Mutating a minibinder against a Metallosphaera transcriptional regulator-like protein

The target is a transcriptional regulator-like protein from Metallosphaera, or possibly one domain of it: MERDSRKLIIPCESAMRDVIPAIKAILVDQLVKDGISQSKAAALLGITPAEVSYYLKGKRADGKYKQVLEKDEEFMEMIAQYATRLTDADQINICPICSLARKKLGIMDYTCPYDW

The starting binder is an 89-residue minibinder: SRAKEEVEAKLKEVVVLAEAYDEHPENEVEIVRLLEEAKAILKDVVENSKDEKVKRKARVLIYLIMMAGGEEPRGQKSLAEQMIKYLNQ

Structure prediction before any mutation:
């Protein structure tokens, strides 16, 4: 990946490109496993049904990152909790699970307030 | 354990205070304090426990509190209830 030499940087851009799609792919899998329709999963995640279909077909996220996270017991426990909150809460913050995912993936290209 | 009992007690207080939020919006201050105290106890568990399963559960609970940080107090009832359920699994 090309080194970021821009004067003004947006640190989360790398996570938005590389990590967040893997998290969303896993959340889609979990919601469907929990019996949520694809259209409802799309609504809960703020994406389109077409995007949900792409995630389910493995066409939307880096398969390597997804595979690492899916095998991590702690991350998957958190996914189960997030899926439950998505069906119940009004609004939830992805940053804590993003922080956990980055830690599991060894992606430390920036410092985030949610890191601990 | 003592830590589990203390966290559960604080979460039960959050349930009560959040349920009354419409009538007592000032409860938000106490809800935030209780969640921060629970998080502090959980962080101590992460640092000091020798049981990996206990540490993992504590970390998941910390992430759940952070997930809801600064959010609408009405949602804090269902969050606390979910955390109590998870704590006791």
């Amino acid at each position: 990946m090309e080194r970021d030499s821009r004067k003004l940087i947006i640190p989360c851009e790398s996570a938005m490109r590389d990590v967040i799609p893997a998290i969303k792919a896993i959340l889609v899998d979990q919601l469907v496993k929990d019996g949520i329709s694809q259209s409802k999963a799309a609504a809960l995640l703020g994406i389109t049904p077409a995007e949900v279909s792409y995630y389910l077909k493995g066409k939307r996220a880096d398969g390597k990152y997804k595979q690492v996270l899916e095998k991590d017991e702690e991350f998957m426990e958190m996914i189960a909790q997030y899926a439950t909150r998505l069906t119940d809460a009004d609004q939830i913050n992805i940053c804590p699970i993003c922080s956990l995912a980055r830690k599991k993936l060894g992606i430390m290209d920036y410092t985030c307030p949610y890191d601990w | 354990s003592r830590a589990k009992e203390e966290v559960e007690a604080k979460l039960k207080e959050v349930v009560v205070l959040a349920e009354a939020y419409d009538e007592h919006p000032e409860n938000e201050v106490e809800i935030v304090r209780l969640l921060e105290e629970a998080k502090a106890i959980l962080k101590d568990v992460v640092e000091n426990s020798k049981d990996e399963k206990v540490k993992r559960k504590a970390r998941v609970l910390i992430y759940l509190i952070m997930m809801a940080g600064g959010e609408e107090p009405r949602g804090q009832k269902s969050l606390a209830e979910q955390m109590i359920k998870y704590l006791n699994q």

The site is a largely helical surface of the target. It combines an acidic patch (Glu73, Glu74, Glu77), the polar Gln81 and basic Arg85, and nonpolar or aromatic side chains, including Met78, Tyr82 and Pro96 in helices and Ile92, Tyr114 and Trp116 in loops. The binder meets it mainly with helices 3 and 4.

All structures and binding effects here are computed predictions, with no experimental measurements behind them. Each step mutates the parent sequence, meaning the best design so far, and is judged against it.

The first step changes arginine 56 to alanine and isoleucine 62 to leucine, both in binder helix 3. The modelled interface deteriorates sharply. Arg56 forms salt bridges with target Glu73 and Glu77, whereas alanine makes no lasting contact. Leucine still rests against target Trp116, as isoleucine does, so the lost arginine is the likelier cause, though the pair is not separated.

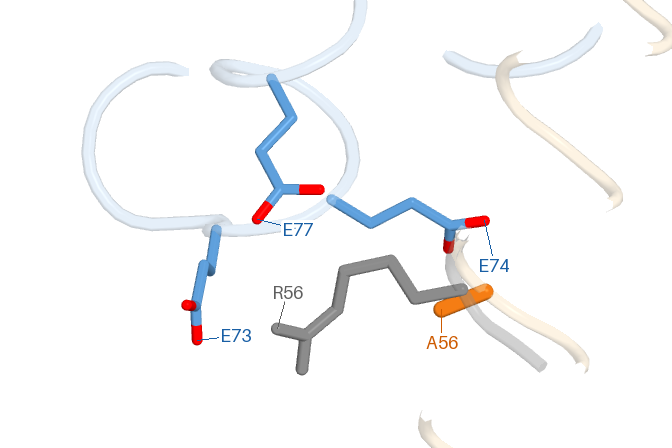
Arginine 56 to alanine beside target Glu73, Glu74 and Glu77, with the old side chain gray, the new one orange and target residues blue. These views use one predicted model apiece and draw its polar contacts as dashes; the discussion ignores those that don't recur across predictions.

Changing methionine 66 to tryptophan in helix 3, with glutamate 71 to serine in the following loop, is predicted to be very damaging. Tryptophan keeps methionine's target neighbours, Pro96, Tyr114 and Trp116, and serine gains a hydrogen bond to the backbone of target Gln91. However, the backbone of binder Gly75 loses its hydrogen bond to target Arg85. The bulky ring may shift the fit, but neither mutation can be blamed alone.

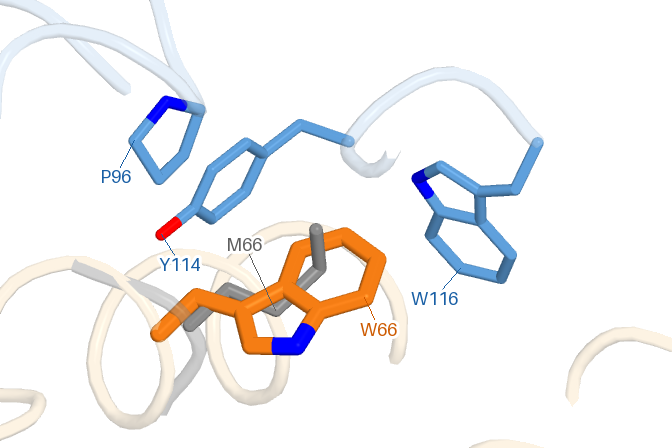
Methionine 66 to tryptophan, with target Pro96, Tyr114 and Trp116.

Glutamine 82 to leucine, in helix 4, underperforms in silico. The glutamine amide hydrogen-bonds to both the side chain and backbone of target Gln81, which leucine cannot do. Contact with target Thr84 also goes, and binder Ser78 and Leu79 lose interactions with target Arg85. The amide probably helps seat this stretch of helix.

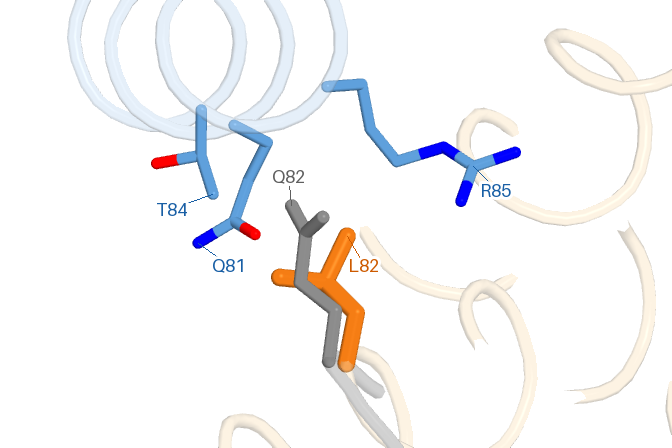
Glutamine 82 to leucine, with target Gln81, Thr84 and Arg85.

The next step pairs leucine 64 to proline with methionine 67 to glutamate, and is predicted to be severely harmful. In the parent sequence, Leu64 touches target Met78 and Gln81, while Met67 lies against target Tyr82, Arg85 and Ile92. The mutant cannot be placed reliably on the target, so only general chemistry offers a reason: proline may disrupt helix 3, and glutamate brings charge to a partly nonpolar surface.

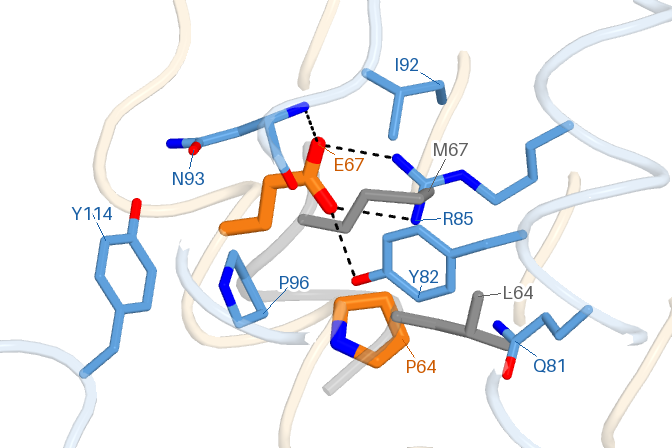
Leucine 64 to proline and methionine 67 to glutamate, with target residues including Gln81, Tyr82, Arg85 and Ile92.

Glutamate 8 to aspartate, in helix 1, is predicted to be harmless but no better. Neither side chain has a stable contact with the target, and the mutation is not kept.

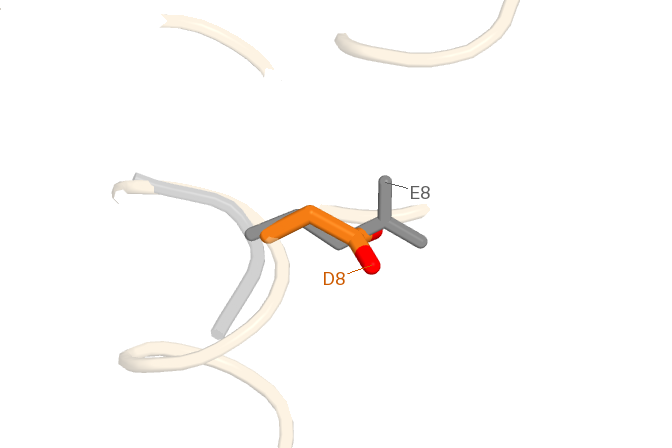
Glutamate 8 to aspartate, with no target residue near enough to draw.

With arginine 56 to tyrosine and glutamate 72 to isoleucine, the modelled interface deteriorates greatly. Tyrosine touches target Glu74 and Glu77 and hydrogen-bonds to the backbone of Glu73, but its neutral ring forms no salt bridges. In the binder's loop, Ile72 makes contact with target Asp90.

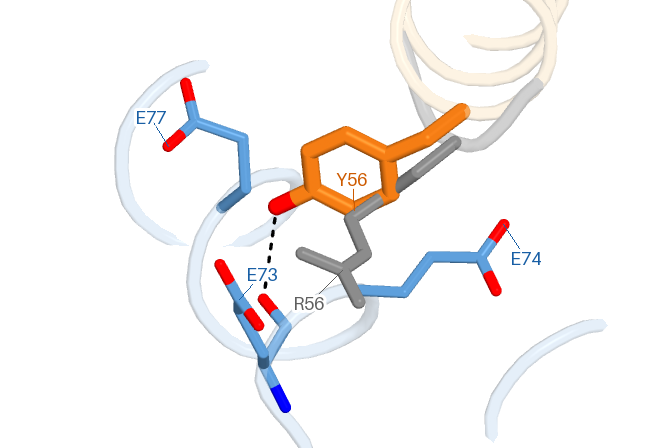
Arginine 56 to tyrosine, with target Glu73, Glu74 and Glu77.

Glutamate 72 to isoleucine on its own is predicted to be tolerated, and the parent sequence stays. It removes a negative charge near target Asp90 and leaves only a glancing contact, so that apparent repulsion seems to cost little. This also points to the tyrosine as the main source of harm in the previous step.

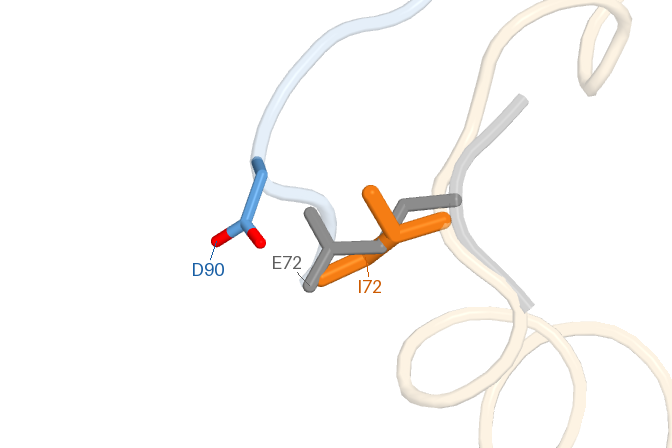
Glutamate 72 to isoleucine, with target Asp90.

Tyrosine 63 to arginine, in helix 3, outperforms the parent sequence in silico. The long arginine side chain keeps tyrosine's contacts with target Met78, Pro96, Leu100 and Trp116, and adds a salt bridge to Glu74 and a hydrogen bond to the backbone of Pro96. These gains appear to outweigh the nearby positive charge of target Lys103. Arg63 is carried forward.

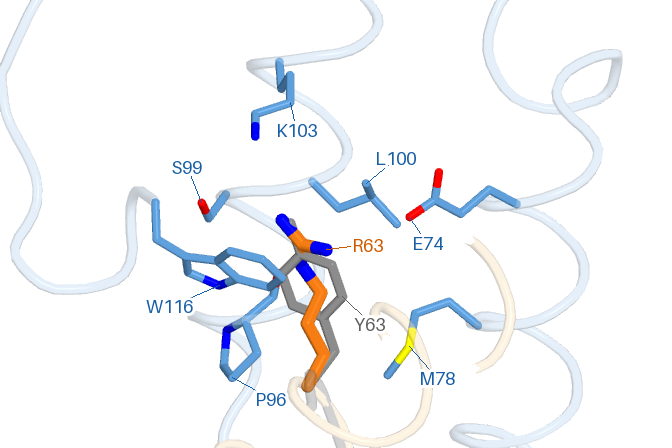
Tyrosine 63 to arginine, with target residues including Glu74, Met78, Pro96, Lys103 and Trp116.

On this new parent sequence, isoleucine 62 to histidine with glutamate 71 to lysine is predicted to be harmful. Glu71 now forms a salt bridge with target Arg85, and lysine, which shares arginine's charge, holds no contact there. Histidine still touches target Trp116, but binder Met66 no longer does. Either mutation could be responsible.

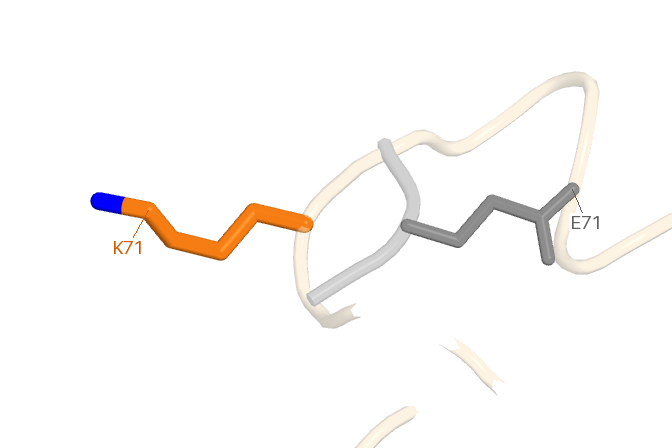
Glutamate 71 to lysine, with the old binder overlaid on the new pose and no target residue near enough to draw.

Combining arginine 56 to asparagine with leucine 64 to glutamine underperforms by a wide margin in silico. The short, neutral asparagine only grazes target Glu74. The salt bridges from position 56 vanish, as does that between binder Arg59 and target Glu74. Gln64 gains a hydrogen bond to target Gln81 but gives up leucine's contact with Met78, so both charge pairing and nonpolar packing may suffer.

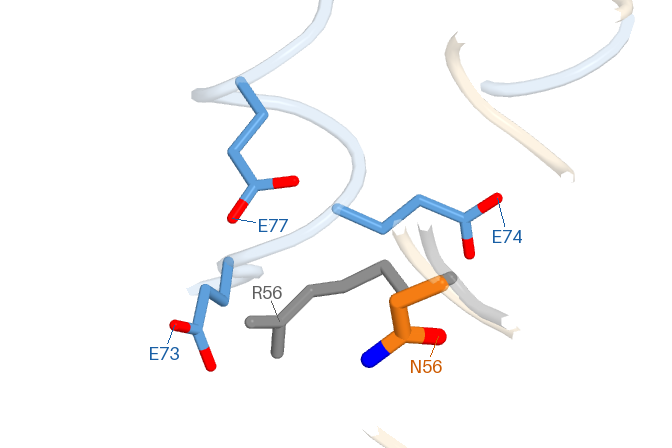
Arginine 56 to asparagine, with target Glu73, Glu74 and Glu77.

In helix 4, leucine 79 to phenylalanine with tyrosine 86 to alanine is predicted to be damaging. Phenylalanine stays against target Arg85 and also reaches Ile92. Alanine, however, loses tyrosine's hydrogen bond to target Glu77 and most of its contact with Gln81, which plausibly outweighs anything the new ring adds.

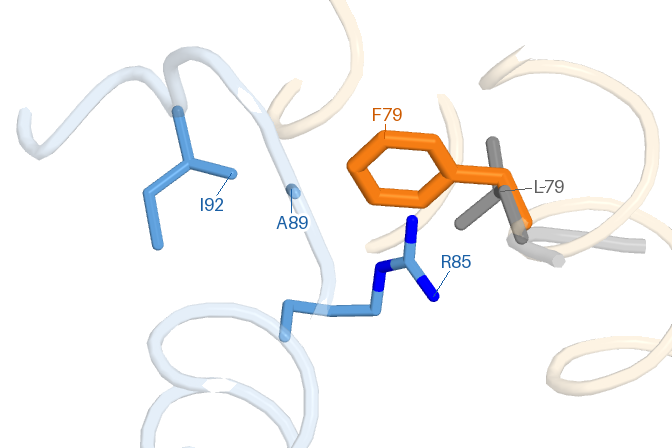
Leucine 79 to phenylalanine, with target Arg85, Ala89 and Ile92.

Alanine 9 to glutamate performs about the same as the parent sequence in silico. This helix 1 position does not engage the target with either side chain, and alanine stays.

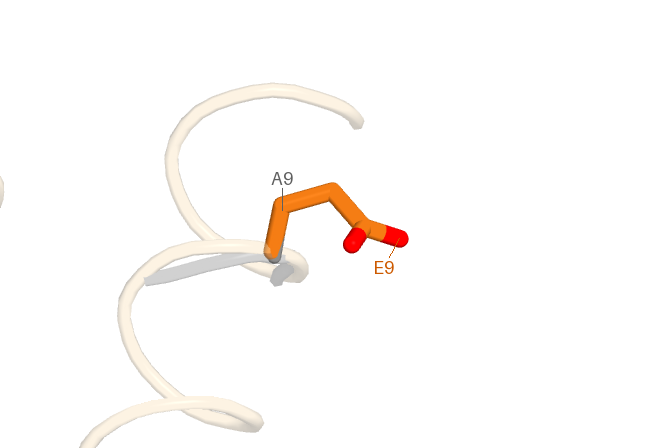
Alanine 9 to glutamate, with no target residue near enough to draw.

When the mutation is arginine 56 to histidine, the modelled interface deteriorates. Histidine still touches target Glu73 and Glu74, but it is shorter and mostly uncharged, and the salt bridges to Glu73 and Glu77 are lost. As a single mutation, it supports the inference that the acidic patch favors a long, positive side chain here.

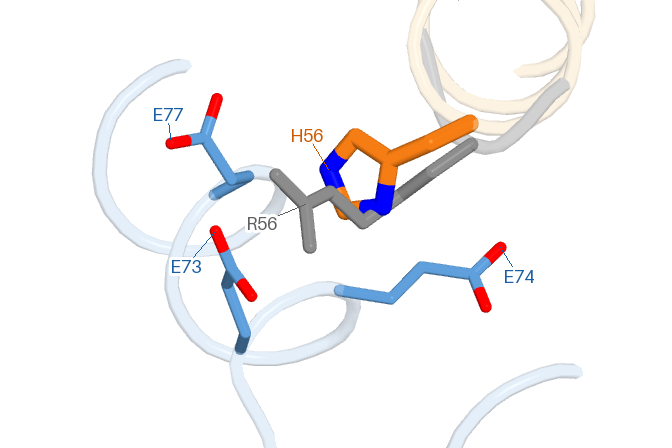
Arginine 56 to histidine, with target Glu73, Glu74 and Glu77.

Toward the end of helix 3, methionine 67 to leucine with glycine 70 to threonine is predicted to be advantageous. Leucine keeps target Tyr82 and Ile92 as neighbours, and trades contact with Arg85 and a backbone hydrogen bond to Asn93 for packing against Asn93 and Pro96. Threonine reaches target Asn93 and Tyr114, where glycine has no stable contact. The pair probably covers this surface more fully, though the credit cannot be divided. Both join the parent sequence.

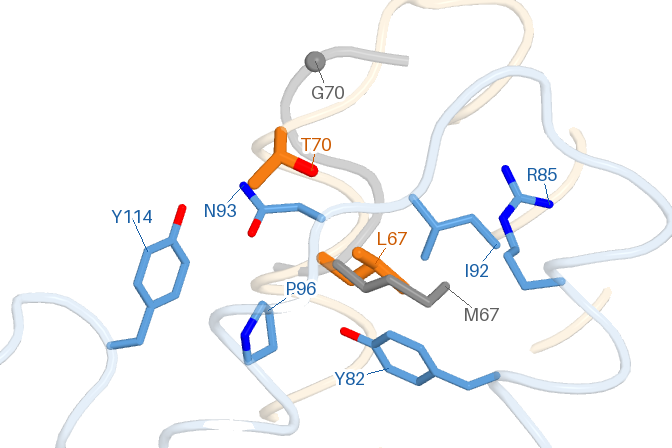
Methionine 67 to leucine and glycine 70 to threonine, with target Tyr82, Arg85, Ile92, Asn93, Pro96 and Tyr114.

Methionine 66 to glutamine is predicted to be tolerated, without a gain. Glutamine stays beside target Tyr114, hydrogen-bonds to its backbone and touches Pro96, but loses methionine's contact with Trp116. The exchange seems roughly even, and methionine is retained.

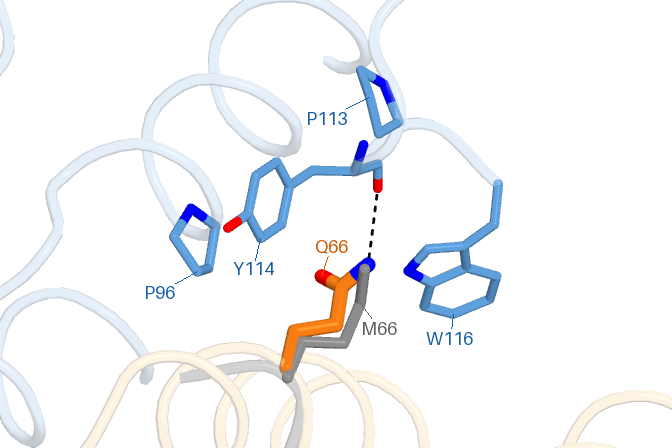
Methionine 66 to glutamine, with target Pro96, Pro113, Tyr114 and Trp116.

Valine 60 to tyrosine with tyrosine 86 to glutamine is predicted to be strongly harmful. Tyr60, in helix 3, keeps valine's contact with target Met78 and extends to Glu77, while Gln86 loses hold of target Glu77 and Gln81. Binder Gln82 also loses its hydrogen bond to the target backbone. Removing Tyr86, crowding at position 60, or both could explain the result.

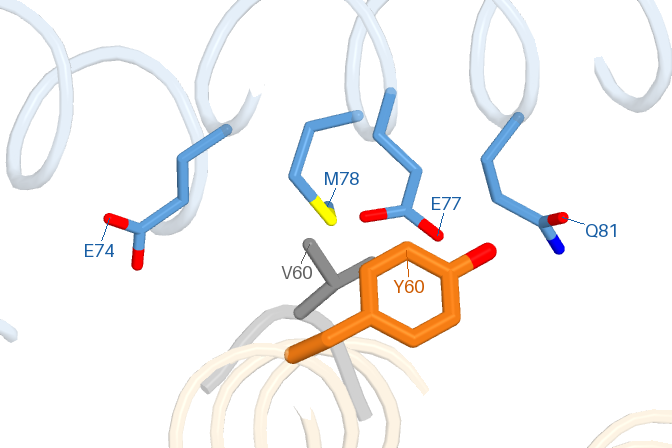
Valine 60 to tyrosine, with target Glu74, Glu77, Met78 and Gln81.

Glutamate 71 to aspartate leaves the modelled interface about as good as before. The shorter acid keeps the salt bridge to target Arg85, suggesting that exact length matters little in this loop. The mutation is not carried forward.

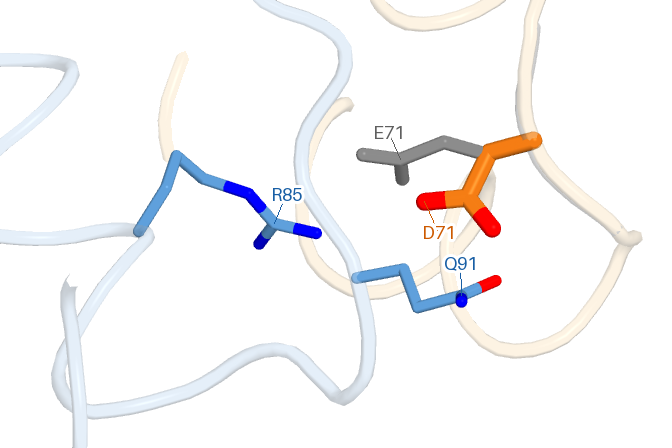
Glutamate 71 to aspartate, with target Arg85 and Gln91.

The best design of the series carries tyrosine 63 to arginine, methionine 67 to leucine and glycine 70 to threonine. It far outperforms the start in silico, and its interface is modelled with confidence.

Its sequence is: SRAKEEVEAKLKEVVVLAEAYDEHPENEVEIVRLLEEAKAILKDVVENSKDEKVKRKARVLIRLIMLAGTEEPRGQKSLAEQMIKYLNQ

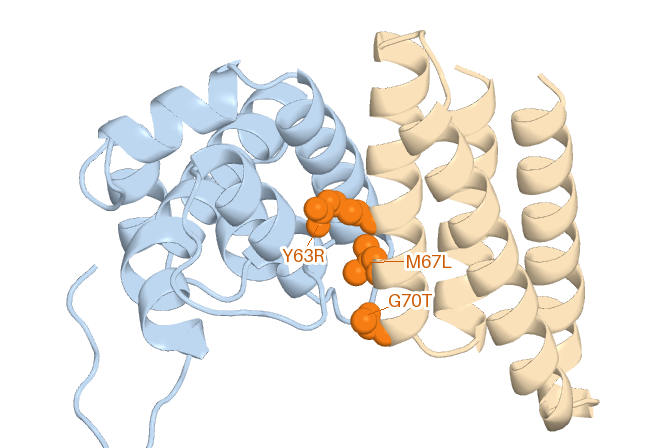
The whole final complex, with the target pale blue, the binder pale orange and side chains that differ from the start as orange spheres.

Against this target, the predictions favor long, positive side chains facing the acidic patch, with binder Arg56 pairing with target Glu73 and Glu77, and binder Arg59 with target Glu74. At position 63 they prefer arginine to tyrosine. In the final model it lies along target Met78, Leu100 and Trp116 and hydrogen-bonds to Ser99 and the Pro96 backbone, although its salt bridge to Glu74 does not persist.

Elsewhere on helix 3, moderately sized side chains carry the packing: Val60, Ile62, Leu64, methionine or glutamine at 66, and Leu67 together with Thr70. An acid at binder position 71 suits target Arg85, while binder Gln82 and Tyr86 supply hydrogen bonds to target Gln81 and Glu77, respectively.

The predictions argue against removing the charge at binder position 56 or replacing the amide at 82 with a nonpolar group. Less directly, because these come only in paired mutations, they also discourage proline or glutamine at 64, glutamate at 67, lysine at 71, large rings at 60 or 66, and the loss of Tyr86.